# Mutating a minibinder against a bacterial flavin reductase like domain-containing protein

Target, a bacterial flavin reductase like domain-containing protein: MTGYHSYEPAAGHRLAHDPLNAIIAPRPIGWISTVSDDGVRNLAPYSFFNLFNYSPPIIGFASIGWKDTVANAKSTGEFVWNLATEAIGEQMNQTSAALPADVDEFDHAGLTAVDSDLVRPSRVAQSPVNFECLVTEAFQLRSAAGESVDTWMVLGEVVKVHISTALLGDDLTYDTARPRPLLRAGGKGDYFIPSDEHHLYMERPQPMTR

Starting binder: GIAELEARIAELTAEIAGVVVERKKNIREALRSAGNDQRREELEAEIKALLKIDKALREERIAVKKELKRARAQ

In silico complex, binder last:
Amino acid sequence: MTGYHSYEPAAGHRLAHDPLNAIIAPRPIGWISTVSDDGVRNLAPYSFFNLFNYSPPIIGFASIGWKDTVANAKSTGEFVWNLATEAIGEQMNQTSAALPADVDEFDHAGLTAVDSDLVRPSRVAQSPVNFECLVTEAFQLRSAAGESVDTWMVLGEVVKVHISTALLGDDLTYDTARPRPLLRAGGKGDYFIPSDEHHLYMERPQPMTR
Amino acid sequence: GIAELEARIAELTAEIAGVVVERKKNIREALRSAGNDQRREELEAEIKALLKIDKALREERIAVKKELKRARAQ
Repeated sequence: MTGYHSYEPAAGHRLAHDPLNAIIAPRPIGWISTVSDDGVRNLAPYSFFNLFNYSPPIIGFASIGWKDTVANAKSTGEFVWNLATEAIGEQMNQTSAALPADVDEFDHAGLTAVDSDLVRPSRVAQSPVNFECLVTEAFQLRSAAGESVDTWMVLGEVVKVHISTALLGDDLTYDTARPRPLLRAGGKGDYFIPSDEHHLYMERPQPMTR
Repeated sequence: GIAELEARIAELTAEIAGVVVERKKNIREALRSAGNDQRREELEAEIKALLKIDKALREERIAVKKELKRARAQ
């Protein structure tokens, strides 16, 4: 018997675990810092995150549930993205903990805050890459039937980029694998780290002239 | 007194919103059309200076709010 395991999500997947996060993987991590009007800092990771436009650069993350990150980003119009690397992976993971609203995730995770140049939220000092962002859109997702989903999308334009010079080669190139970024996979806590062993180069085809 | 503390909070709030936040927004809009590196650096330096002022104003407002809370509890 050849074929597919096919299912409608509304009817259930009939598998040991829901496979969607393992199929749409590995995903970059949105490690987002924000600050409230009264200076309460927030830092949390989001595994629904990506780059969505090149010029101007626009990134986005989705939060399942209304959380302080979304509330701060929407109310202030500002957030900072921080690259999560293997070297600070345990600290990044600690920022995902469910904490009282008055607990500072930087302090909880033993991370150092560094001032941003253009926005109020701090950068993670231990992260070798930070993007300072201005919110362009913040909205609740809707199902195909138009019903509200308890997930919030936040998009932001990148207005300042910080890259540790240790990540740049003598030719001033940024190599994706060099910082050992954490990528989220399926399961309860599965991650991948890119390596040269799995690098593939594929040149984009030339346009058809006819 | 209580009235003086309340007035100070209102002053700081107005300064944050009307002077710092709005001016920072206008400088950001100018950054989008900056024609050269020197102009961009000048505008970024202005924003960094405003961020320092903004931080100081918010820290003072928090301190005044704490003082007001103590005064009302007596």

Every structure and binding outcome here is computed rather than measured.

## Step 1: I47L

If I47L is introduced into the starting binder, predicted binding weakens sharply. I47, on the binder's second helix, rests against target L118, and the leucine variant cannot be placed reliably on the target. The two side chains are equal in size but branch at different points, so this contact probably depends on shape. The starting design remains the parent, meaning the best design so far, on which the next step builds.

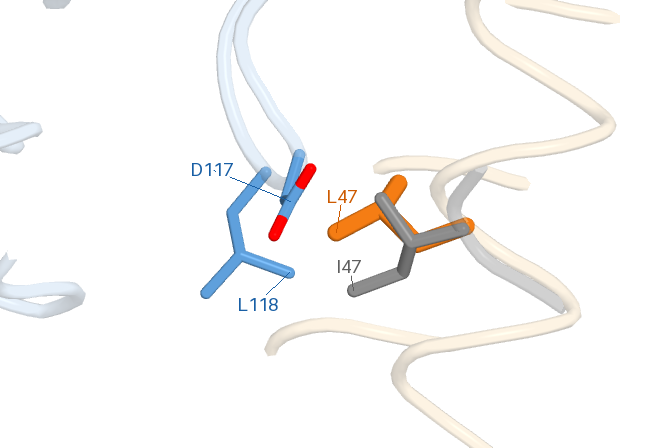
I47L beside target D117 and L118, with the old side chain in gray, the new one in orange and target residues in blue. Dashes in these pictures mark polar contacts in a single prediction; the discussion ignores those that don't recur across predictions.

## Step 2: R28Y + R58Y

Introduce R28Y + R58Y and what you get is a steep decline in predicted binding. In the parent, R28 on the first helix forms a salt bridge with target E78, hydrogen-bonds to the L118 backbone and leans on L134. Binder R58 hydrogen-bonds to the backbone of target D37 and lies along R120, despite their like charges. Tyrosine lacks arginine's charge and flexible reach, which may be why no dependable complex emerges, though either mutation could be responsible.

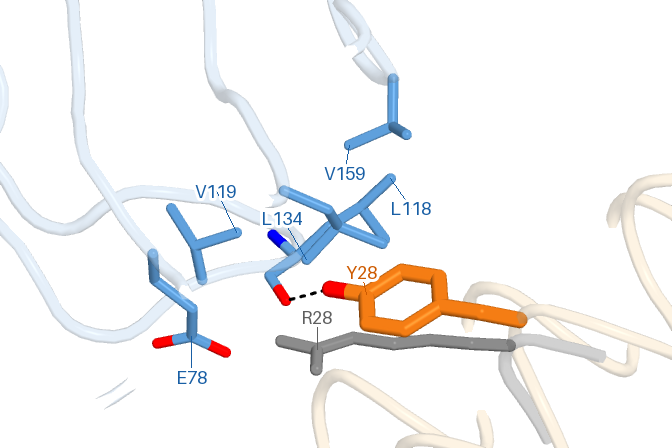
R28Y among target E78, L118, V119, L134 and V159.

## Step 3: R28F + I47W

Against the target, R28F + I47W makes for a much worse predicted binder, with no trustworthy pose. Phenylalanine cannot replace R28's polar bonds to target E78 and the L118 backbone, and tryptophan may be too bulky where I47 meets that leucine. The two effects cannot be separated here.

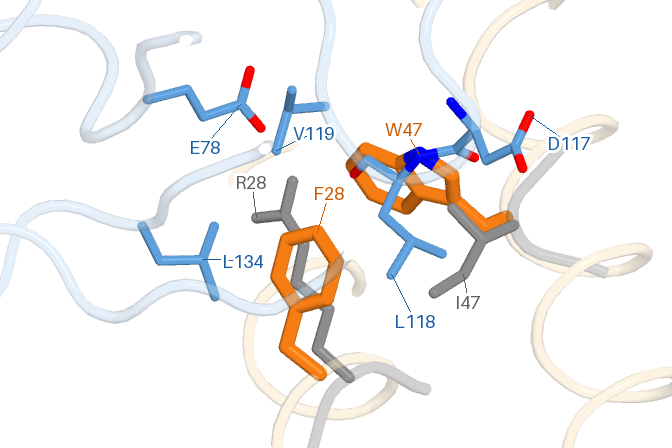
R28F + I47W with target E78, D117, L118, V119 and L134.

## Step 4: R28L + K48H + L51I

If R28L + K48H + L51I goes into the parent, binding is expected to weaken. Binder L28 still touches target L134 but gives up the arginine's polar bonds. K48 forms a salt bridge with target D117, which histidine only grazes. Binder L51 spans target L118, V119 and R120, whereas isoleucine reaches just L118. The interface thins at every mutated position, so the cost may be shared.

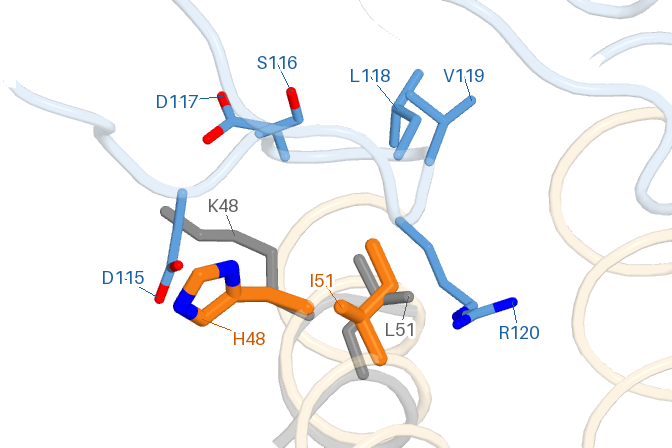
L51I and K48H along the target stretch from D115 to R120.

## Step 5: K24D + L51H

Introduce K24D + L51H and predicted binding declines. Aspartate loses K24's salt bridge to target E78, as you would expect from a charge reversal. H51 keeps target V119 and R120 but lets go of L118. The binder shifts so that its R23 pairs with target E78 and its R28 leaves target L134, an exchange that apparently does not cover the losses.

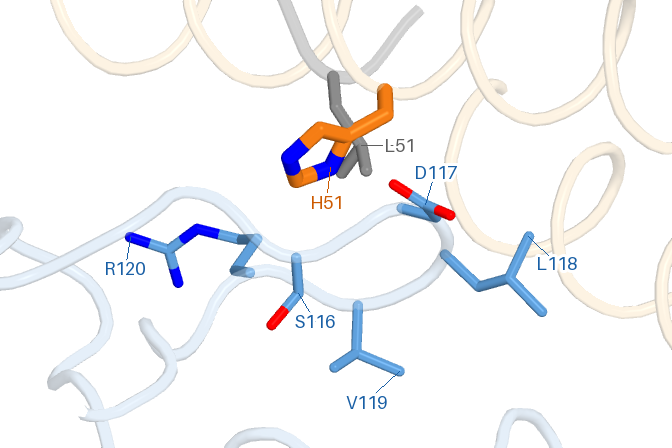
L51H beside target S116, D117, L118, V119 and R120.

## Step 6: L51F + R58E

Against the target, L51F + R58E makes for a worse binder in the prediction. F51 trades target L118 for S116, while E58 gains a salt bridge to target R120 but loses the hydrogen bond to the D37 backbone. As the binder moves, its R23 and I27 engage the target, but its E44 and K48 lose their salt bridges to target K160 and D117, respectively. An attractive new charge pair does not guarantee a better interface overall.

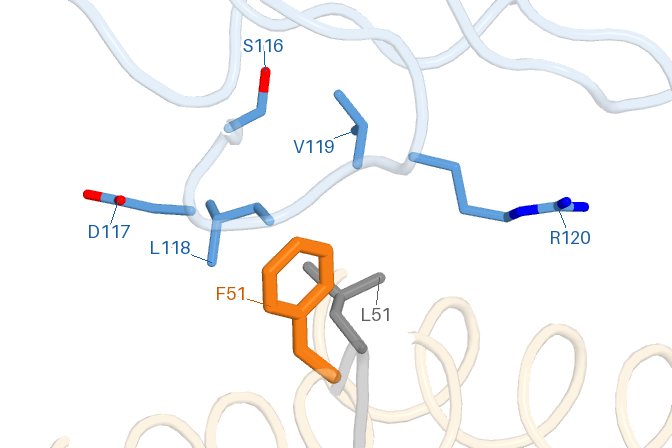
L51F against target residues S116 through R120.

## Step 7: R28Y + I47L + K55R

If R28Y + I47L + K55R is introduced, predicted binding falls a long way, and the binder's placement becomes uncertain. K55 has no consistent partner on the target. The likelier causes are the other mutations, both seen in earlier losses, which alter side chains that meet target E78 and L118.

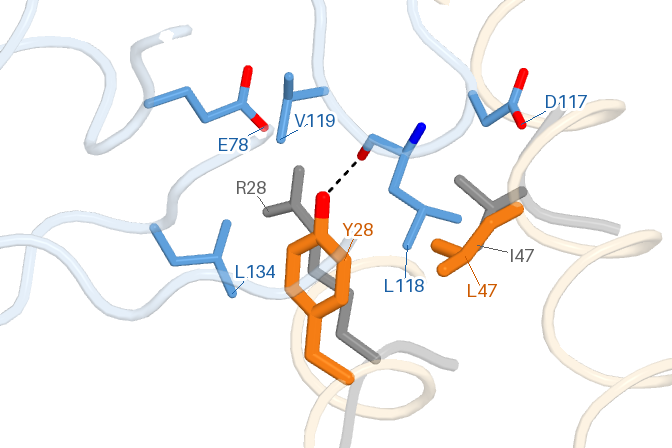
R28Y and I47L near target E78, D117, L118, V119 and L134.

## Step 8: K24R

Introduce K24R and what you get is an improvement in predicted binding. Arginine keeps the lysine's salt bridge to target E78 and adds a hydrogen bond to the backbone of target L118. Its longer side chain ends in a broad hydrogen-bond donor group, which plausibly lets it serve both partners at once. K24R is carried forward in the new parent.

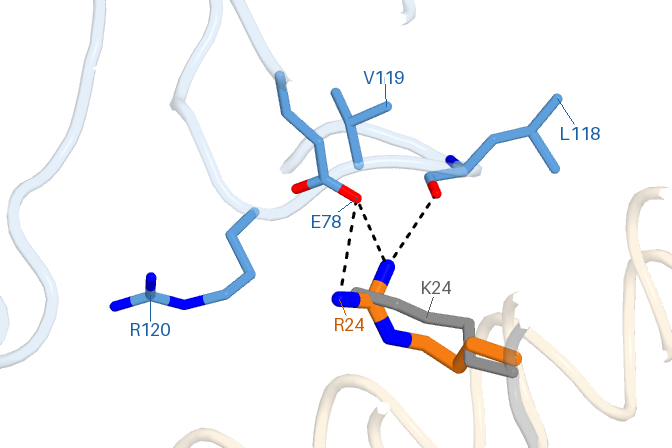
K24R with target E78, L118, V119 and R120.

## Step 9: L51P

Against the target, L51P makes for a far worse predicted binder, and no credible complex is found. L51 normally covers target L118, V119 and R120. Proline offers less nonpolar reach and has no backbone NH to sustain a helix, so it probably harms both the contact and the helix beneath it.

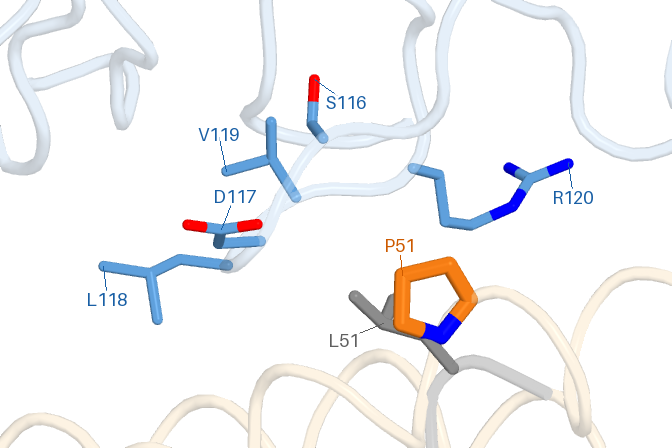
L51P laid onto the parent's pose, beside target S116 through R120.

## Step 10: L31W + E44V

If L31W + E44V is introduced, binding is predicted to improve. Binder L31 only brushes target L118, whereas tryptophan settles against V159. E44 touches target L118 and pairs with K160, but also sits near the negative D117. Valine gives up the salt bridge and makes only glancing contact, yet may help by removing that repulsion.

The pose also changes. Binder R23 takes up target E78 and the L118 backbone, binder R24 moves its hydrogen bond to the backbone of target T76, and binder R28 releases target E78 and L134. Neither mutation can be credited alone, and both pass into the new parent.

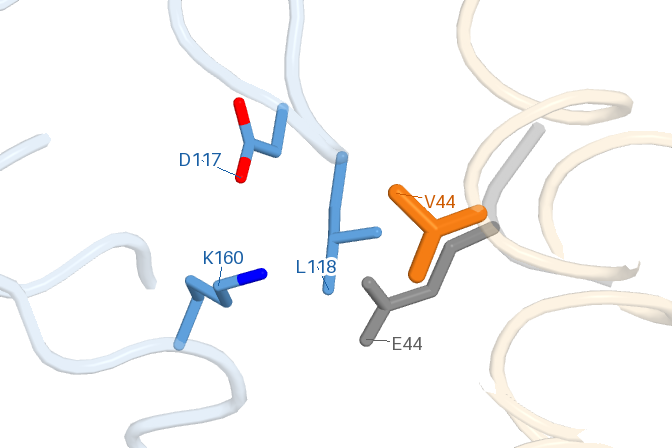
E44V beside target D117, L118 and K160.

## Step 11: W31R + L51R + K65W

Introduce W31R + L51R + K65W and predicted binding drops steeply, leaving no reliable pose. The arginines put charge where W31 meets target V159 and where L51 meets target L118, V119 and the positive R120. Tryptophan, meanwhile, cannot keep K65's salt bridge to target D38. Any of these mismatches could contribute.

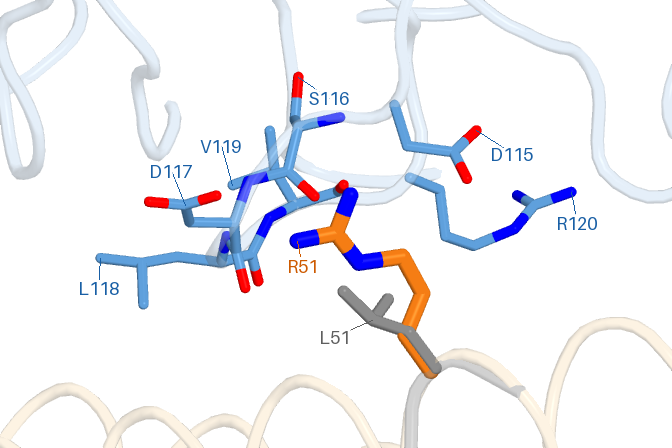
L51R laid onto the parent's pose, with target D115 through R120.

## Step 12: K48N + R58D

Against the target, K48N + R58D is predicted to make a much poorer binder, one that cannot be positioned with confidence. In this parent, K48 pairs with target D117, and R58 binds both the side chain and backbone of target D37. Asparagine is neutral, and aspartate would face D37 with a like charge, so lost charge complementarity is a reasonable explanation.

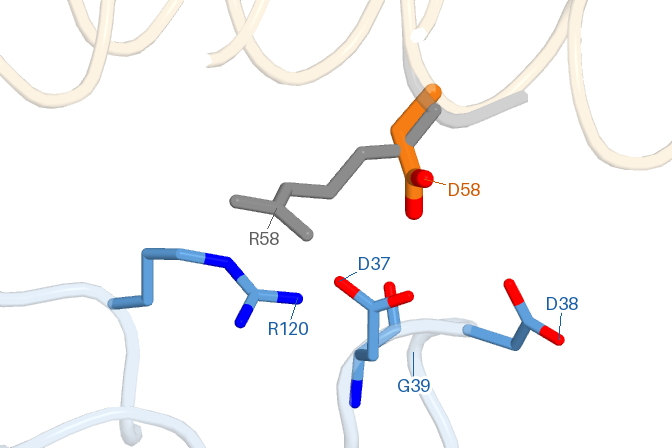
R58D laid onto the parent's pose, near target D37, D38, G39 and R120.

## Step 13: I27M + R61N

If I27M + R61N goes in, modelled binding weakens greatly. Binder I27 nestles among target L118, L134 and V159, while binder R61 forms salt bridges with target D37 and D38 and hydrogen-bonds to the D37 backbone. Neither replacement holds a lasting contact, and binder R24 stops packing against target E78. Each helix seems to lose an anchor.

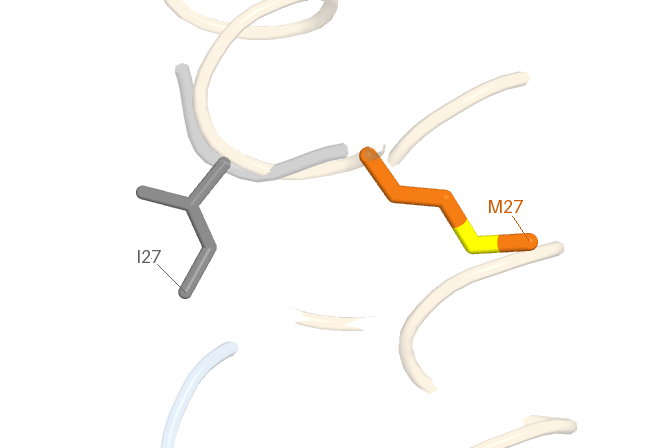
I27M, with the parent laid onto the new pose and no target residue near enough to draw.

## Step 14: R24Q + K48R + D54Y

Introduce R24Q + K48R + D54Y and you get a large predicted loss, with no convincing pose. Glutamine cannot keep R24's salt bridge to target E78, nor tyrosine D54's to target R120. K48R preserves the charge facing target D117 and looks the mildest change, although it is not tested alone.

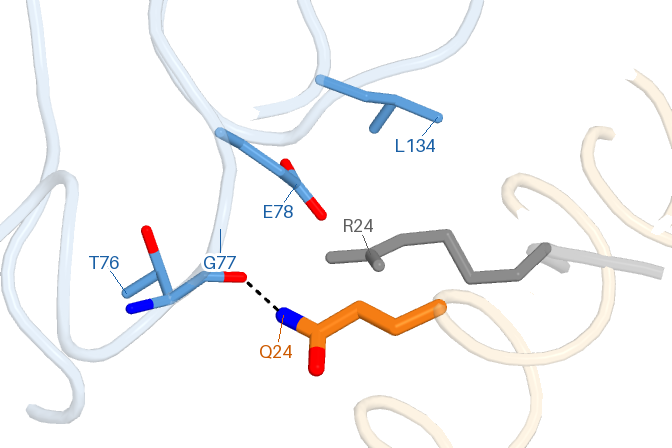
R24Q beside target T76, G77, E78 and L134.

## Step 15: R24E + V44F + R61Y

Against the target, R24E + V44F + R61Y makes for a far weaker predicted binder whose pose is unresolved. R24E points an acid at target E78, and R61Y removes a positive charge facing target D37 and D38. Those changes seem enough to explain the loss, though the added bulk of F44 near target D117 and L118 may also matter.

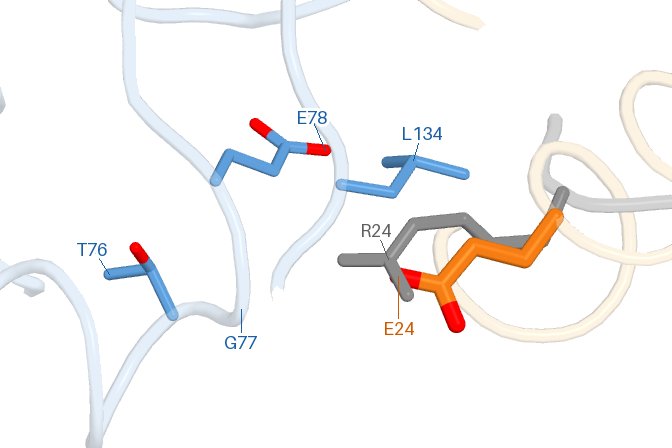
R24E with target T76, G77, E78 and L134.

## Step 16: R61M

If R61M alone is introduced, binding is expected to weaken severely. Methionine is long but uncharged, and keeps none of R61's contacts with target D37 and D38. The effect reaches the binder's other helix: R23 loses target E78 and the L118 backbone to R28, and R24 swaps the backbone of target T76 for that of L118. R61 therefore appears to help hold the whole binder in position.

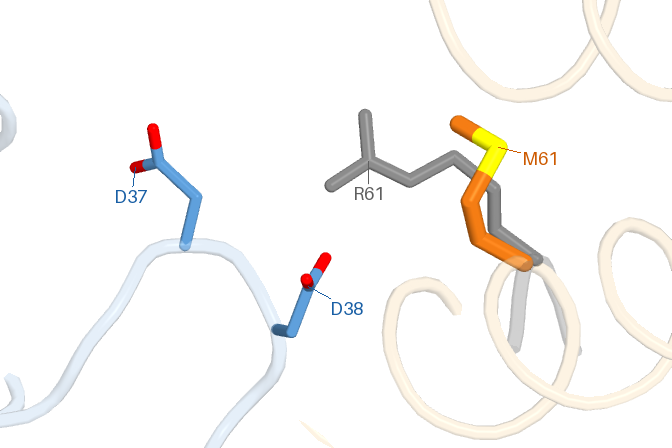
R61M facing target D37 and D38.

## Step 17: I27L

Introduce I27L and what you get is a sharp decline in computed binding. Leucine does not maintain I27's packing against target L118, L134 and V159. The binder shifts again, with its R28 replacing R23 at target E78 and its R24 leaving the backbone of target T76. As at binder position 47, isoleucine's shape seems to matter beyond its hydrophobicity.

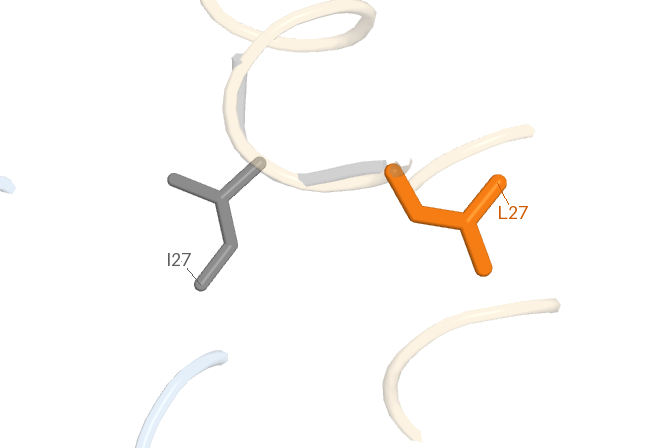
I27L, with the parent laid onto the new pose and no target residue within drawing distance.

## Step 18: W31A + D54E + I62V

Against the target, W31A + D54E + I62V makes for a better predicted binder. E54 retains the salt bridge to target R120 and now also packs against it, plausibly thanks to its extra methylene. V62 touches target D38 just as isoleucine does. A31 gives up the contact with target V159, so the tryptophan is dispensable in this combination. No mutation is isolated as the cause, and all three are kept.

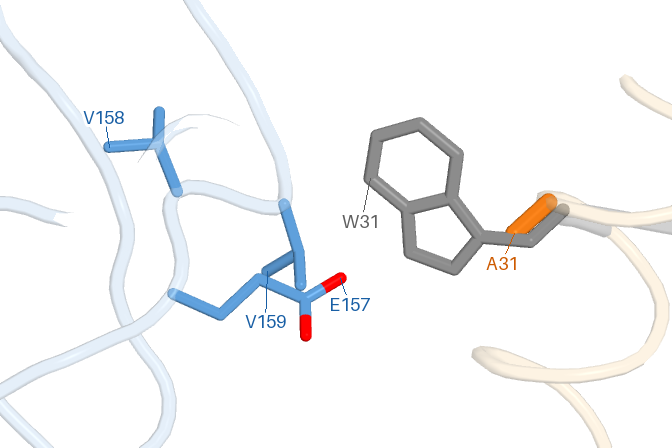
W31A near target E157, V158 and V159.

## What this target wants from a binder

The best design is the one from step 18. It carries K24R + L31A + E44V + D54E + I62V relative to the start and is predicted to bind far better, with a confidently modelled interface.

Final binder: GIAELEARIAELTAEIAGVVVERRKNIREAARSAGNDQRREELVAEIKALLKIEKALREERVAVKKELKRARAQ

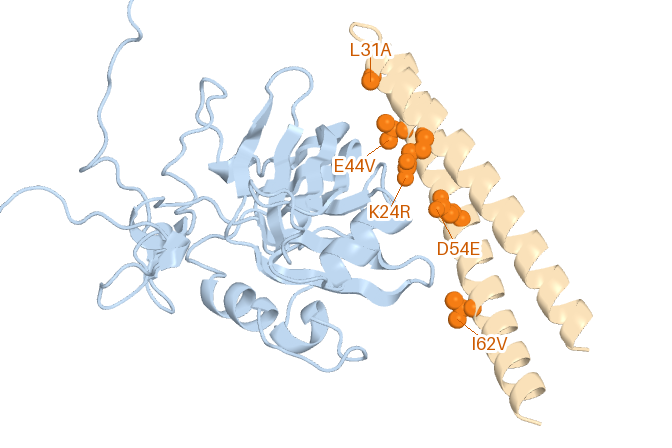
The final complex, with the target in pale blue, the binder in pale orange and side chains that differ from the start as orange spheres.

The predictions favor a closely fitted nonpolar center around target L118, made of binder I27, I47 and L51. Even leucine in place of either isoleucine is very costly, and every variant that replaces L51 fares worse.

Around that center, they favor long, complementary charged side chains. Binder R23 and R24 pair with target E78 while hydrogen-bonding to nearby backbone, and binder K48 meets target D117. Binder R58, R61 and K65 cover target D37 and D38, with binder V62 packed alongside, and binder E54 engages target R120. Small side chains suffice at binder positions 31 and 44.

The changes to avoid, according to these predictions, are removing or reversing the positive charges that face the target's acids, putting proline in the contact helix, and adding bulk, charge or different branching to the nonpolar center.